Substitutions in a minibinder against a bacterial DUF4258 domain-containing protein

The target was a bacterial DUF4258 domain-containing protein, or possibly one domain of it.

Target sequence: MIKIRGLIWDDWNKEHIAKHGISVEEVEEVCHESYETVESYRKRILIEGKTRKGKALTIVLSPEDRDLQPYDNGIYYPITAFEREVEK

Starting binder sequence: SMSRKEKLAILDRKLDRFEREYKRRVREEGLNEEEAREVFFEGIDRLTEDLIEILGPGYEKLARELKRLEKELDPEDFWNVFQFMVAAFLN

All structures and binding outcomes here were predicted by a model, not measured.

The first design carried Asp74Ala in a binder loop and ranked far worse than the start, which remained the incumbent. Asp74 had only grazed the target's His16, yet with alanine the binder could not be placed reliably. So light a contact did not explain the loss.

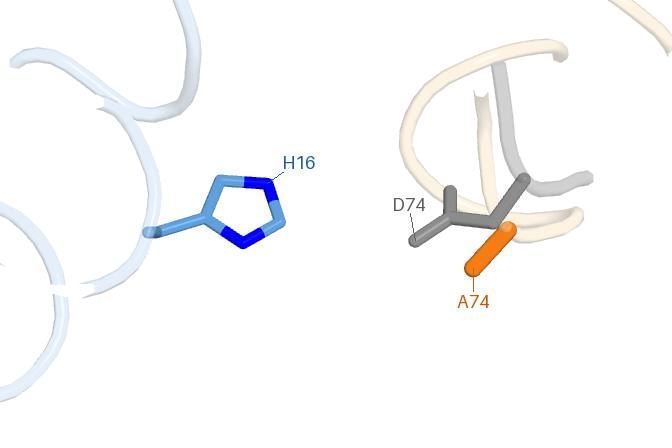
Asp74Ala near target His16, with the old side chain in gray, the new one in orange and target residues in blue. These views use one predicted model apiece and draw its polar contacts as dashes; the description keeps to bonds found in a majority of the models.

Lys61Arg, in the binder's third helix, was expected to reduce affinity. The lysine had brushed target Glu87, while the arginine found no lasting partner. Binder Arg68 also came close to target Arg84, and repulsion between them may have contributed.

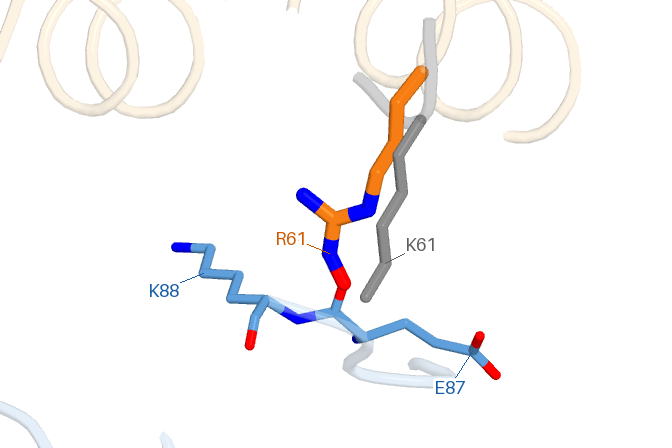
Lys61Arg with target Glu87 and Lys88.

Phe84Trp, in the fourth helix, was predicted to destabilize the complex greatly. The phenylalanine had nestled among target Glu39, Ser40, Tyr41, Arg44, Ile45 and Leu46. Tryptophan kept only Glu39 and Leu46 of these, adding Val38 and a hydrogen bond to the Glu39 backbone. The larger ring probably did not fit the same pocket.

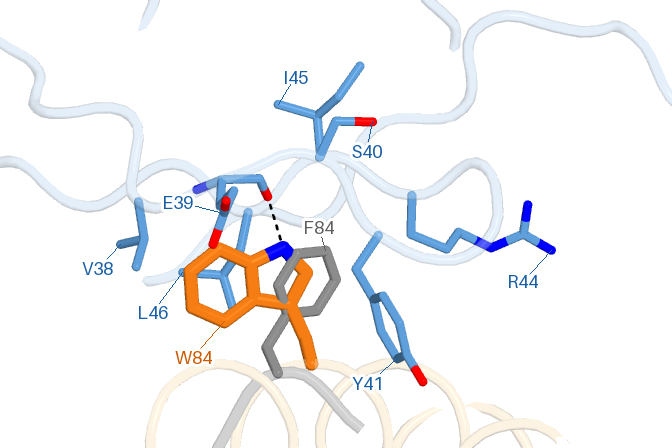
Phe84Trp among target Val38 to Tyr41 and Arg44 to Leu46.

With Leu15Gln in the first helix, the design was much less likely to bind, by the model. Leucine had rested against target Tyr41 and Arg42, and glutamine hydrogen-bonded to both instead, while binder Leu8 lost its hold on Tyr41. Burying a polar group means stripping it of water, a cost the new bonds apparently did not repay.

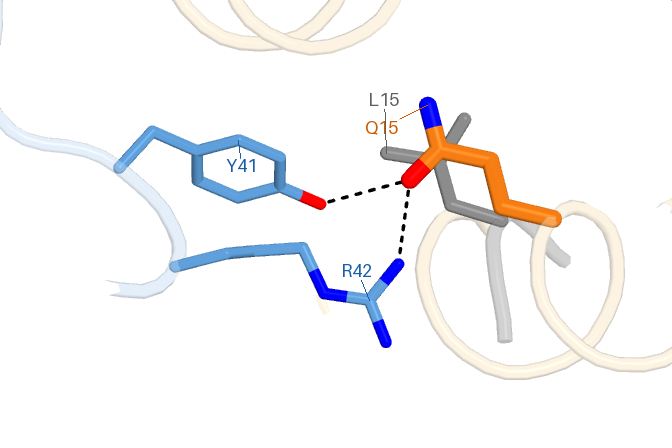
Leu15Gln beside target Tyr41 and Arg42.

Gln83Phe, in the fourth helix, ranked worse than the incumbent. Phenylalanine preserved the contact with target Tyr41 but could not replace glutamine's hydrogen bond to target Arg42. Although binder Met85 reached target Arg84, binder Leu8, Leu15 and Phe84 parted from target Tyr41, Arg42 and Ile45, respectively, suggesting that the ring disturbed its neighbors.

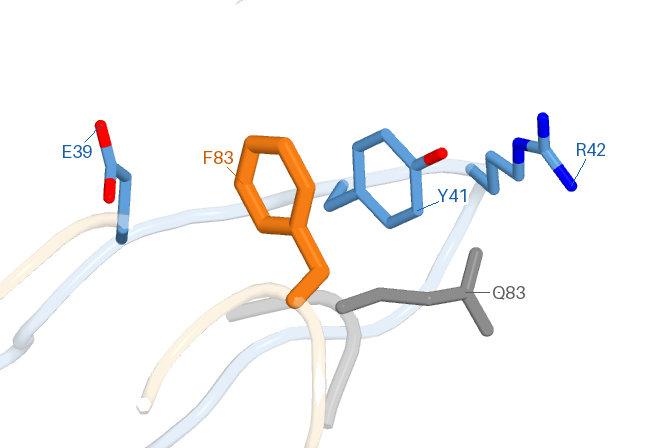
Gln83Phe with target Glu39, Tyr41 and Arg42.

Asp77Thr, earlier in the same helix, was predicted to weaken binding sharply. The aspartate had formed hydrogen bonds to target His16, His20 and Thr80, and with threonine the model settled on no dependable arrangement. A short, neutral, branched side chain presumably could not stand in for a carboxylate serving this whole polar cluster.

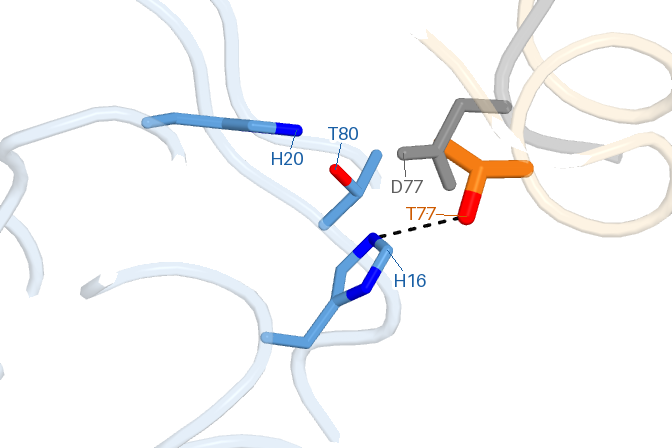
Asp77Thr with target His16, His20 and Thr80.

Ala88His, near the end of the fourth helix, was expected to enhance affinity, and this design became the incumbent. Alanine had made no consistent contact, whereas the longer histidine just reached target Glu39. It may have extended the edge of the interface, though so faint a contact was only a partial explanation. Later designs kept His88.

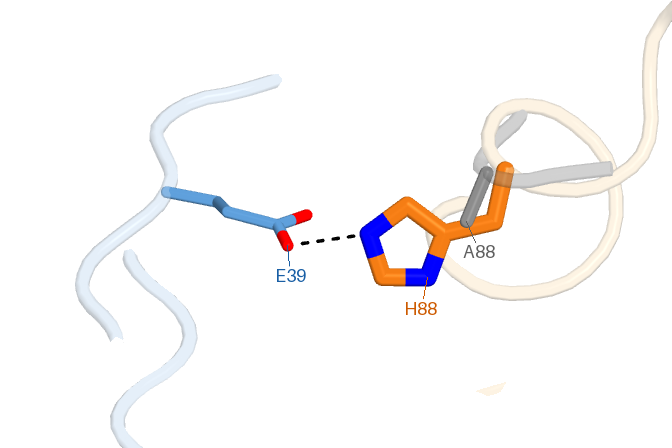
Ala88His near target Glu39.

Asp12Leu, in the first helix, ranked far worse than the new incumbent. Asp12 had joined a hydrogen bond to target Tyr41 with a salt bridge to target Arg42. Leucine has a similar shape but can form neither, which probably explained why the binder's placement became uncertain.

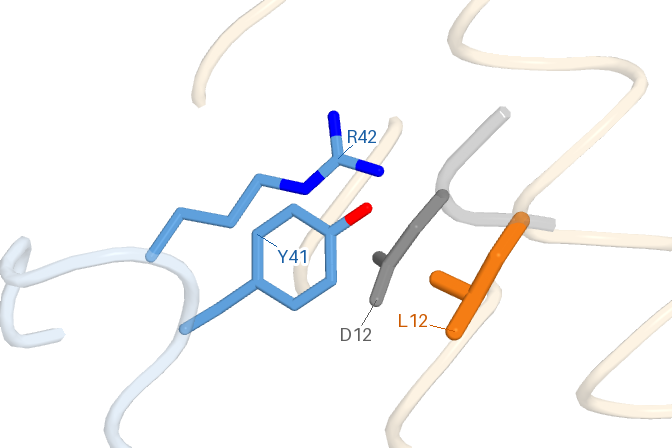
Asp12Leu beside target Tyr41 and Arg42.

One helical turn along, Asp16Trp was predicted to destabilize the complex severely. A salt bridge to target Arg42 gave way to a glancing touch from the tryptophan. Binder Leu15 also lost contact with Arg42, and binder Leu8 with target Tyr41, so the charge pair may have helped to hold the surrounding packing in place.

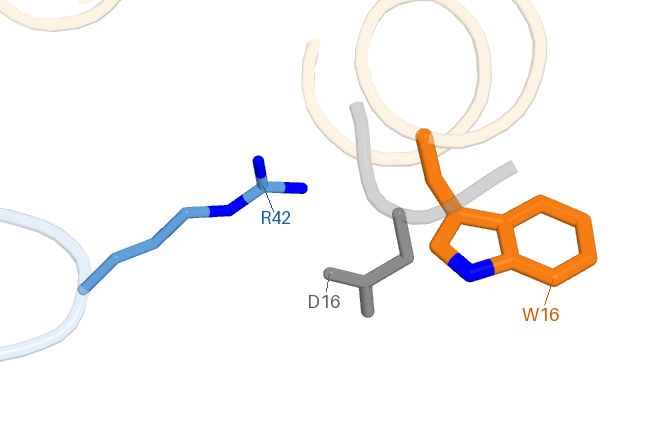
Asp16Trp next to target Arg42.

By the model, Leu15Glu made binding much less likely. The glutamate hydrogen-bonded to target Tyr41, lay against target Arg42 and formed a salt bridge with that arginine, as did binder Glu19. But Tyr41 lost the packing of binder Leu15 and Leu8 and the hydrogen bond from binder Asp12. Extra charge pairing seemed a poor trade for nonpolar cover on the tyrosine.

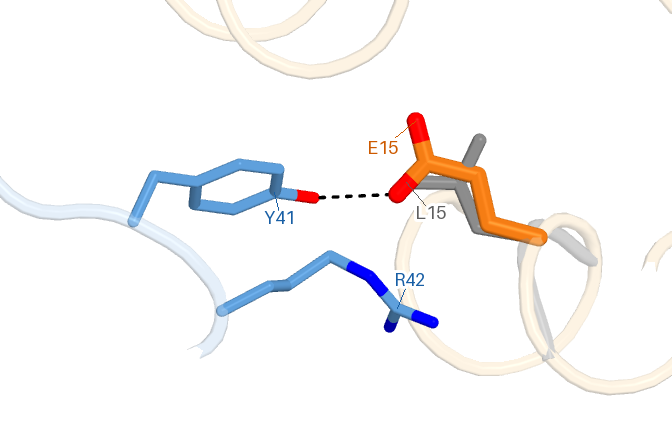
Leu15Glu with target Tyr41 and Arg42.

Phe84Arg was expected to reduce affinity greatly. The arginine formed a salt bridge with target Glu39 and still met Tyr41 and Leu46, but gave up target Ser40, Arg44 and Ile45. The whole binder shifted, bringing its Glu19 to target Arg44 and its Lys23 to target Arg66, while its Leu8, Asp12 and Leu15 lost their interactions with target Tyr41. The pocket appeared ill suited to a long, charged side chain.

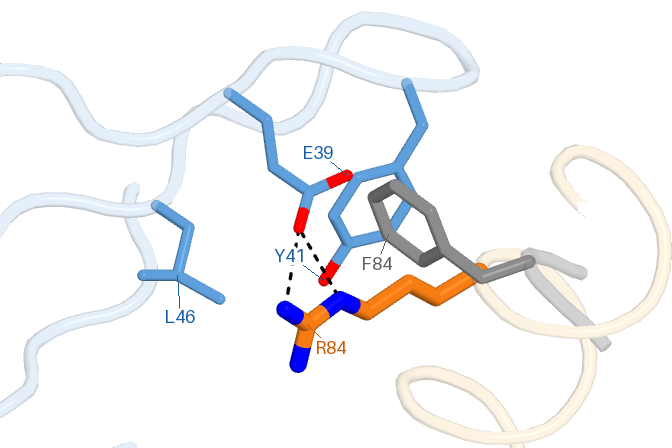
Phe84Arg with target Glu39, Tyr41 and Leu46, the old binder overlaid on the new pose.

The design carrying Asp16Tyr ranked far worse. The salt bridge to target Arg42 was no longer possible, and no trustworthy model of the complex emerged. Together with the tryptophan result, this suggested that an aromatic ring could not replace the negative charge here.

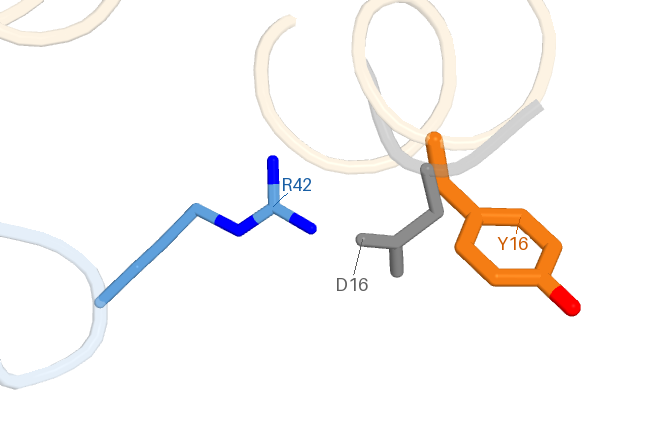
Asp16Tyr next to target Arg42.

Leu15Gln came up again, now alongside His88, and was once more predicted to weaken binding substantially. This time glutamine hydrogen-bonded to target Tyr41 and leaned on target Arg42, which gained a salt bridge from binder Glu19. As in both earlier substitutions at this position, Tyr41 lost its packing against binder positions 8 and 15, the likeliest common cause.

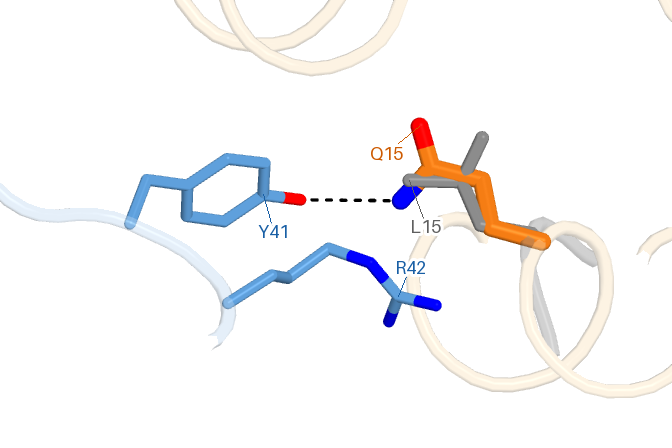
Leu15Gln with target Tyr41 and Arg42.

Leu73Phe, in the loop before the fourth helix, left the design far less likely to bind, according to the model. The leucine had sat against target Phe82. A bigger, rigid ring may have crowded that spot, but the new complex was too uncertain to show this.

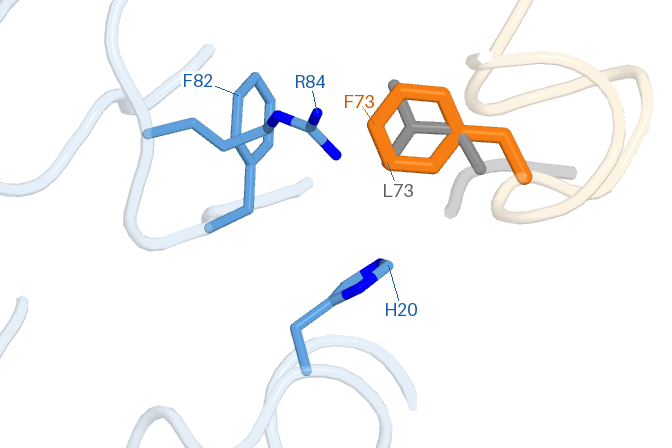
Leu73Phe among target His20, Phe82 and Arg84.

Phe89Lys, in the fourth helix, ranked about level with the incumbent and was not kept. Neither side chain engaged the target consistently, which probably accounted for the tolerance. Elsewhere, binder Asp12 settled against target Tyr41 and binder Glu65 moved away from the like charge of target Glu87, without a clear benefit.

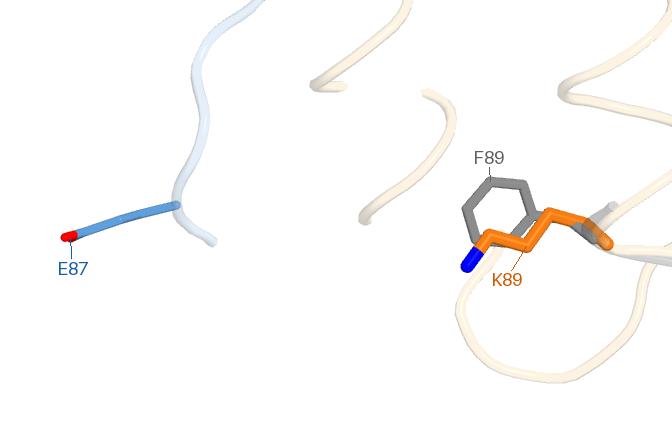
Phe89Lys with target Glu87.

Phe84Leu was predicted to stabilize the complex and was adopted. Leucine retained all of phenylalanine's partners in the pocket and also reached target Val60. Binder Arg4 gained a salt bridge to target Glu39, and binder Leu11 and Asp12 closed against target Tyr41, though binder Asn80 left Val60 and binder Gln83 left Tyr41. Set beside tryptophan and arginine, the result suggested that a compact nonpolar side chain seated best and let the first helix pack more fully.

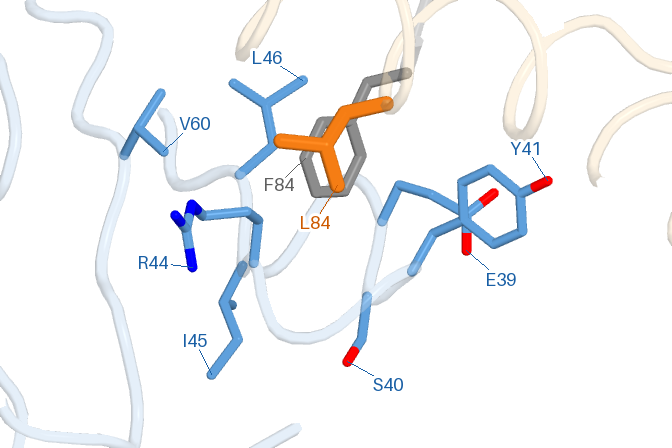
Phe84Leu among target Glu39 to Tyr41, Arg44 to Leu46 and Val60.

The best design overall combined Ala88His and Phe84Leu. It ranked far better than the start, and its interface was predicted with confidence.

Final binder sequence: SMSRKEKLAILDRKLDRFEREYKRRVREEGLNEEEAREVFFEGIDRLTEDLIEILGPGYEKLARELKRLEKELDPEDFWNVFQLMVAHFLN

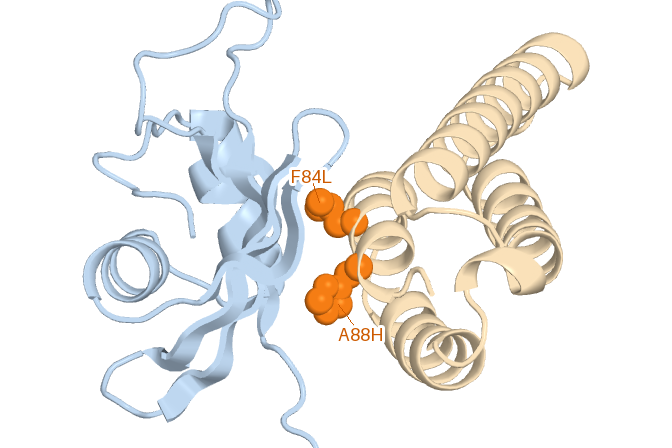
The final complex, with the target in pale blue, the binder in pale orange and the Phe84Leu and Ala88His side chains as orange spheres.

The predictions favored a binder that surrounded target Tyr41 with nonpolar side chains, namely Leu8, Leu11, Leu15 and Ala87, and met target Arg42 with the charges of Asp12 and Asp16 and a hydrogen bond from Gln83. Leucine was the best residue tried at binder position 84, in the pocket lined by target Ile45, Leu46 and Val60. At its edge, binder His88 was preferred to alanine, and in the final model it lay against target Val38 and Glu39 and hydrogen-bonded to the Val38 backbone. Further along, target His16, His20 and Thr80 called for aspartate at binder position 77, while binder Leu69, Leu73 and Val81 covered target Phe82. Binder Asp74 and Lys61 also outranked their replacements, despite making only light contacts when tested.

On the binder, the predictions argued against polar residues at position 15, extra bulk at 73, 83 or 84, a positive charge at 84, and removal of the aspartates at 12, 16, 74 or 77. New hydrogen bonds and salt bridges did not make up for lost packing around target Tyr41.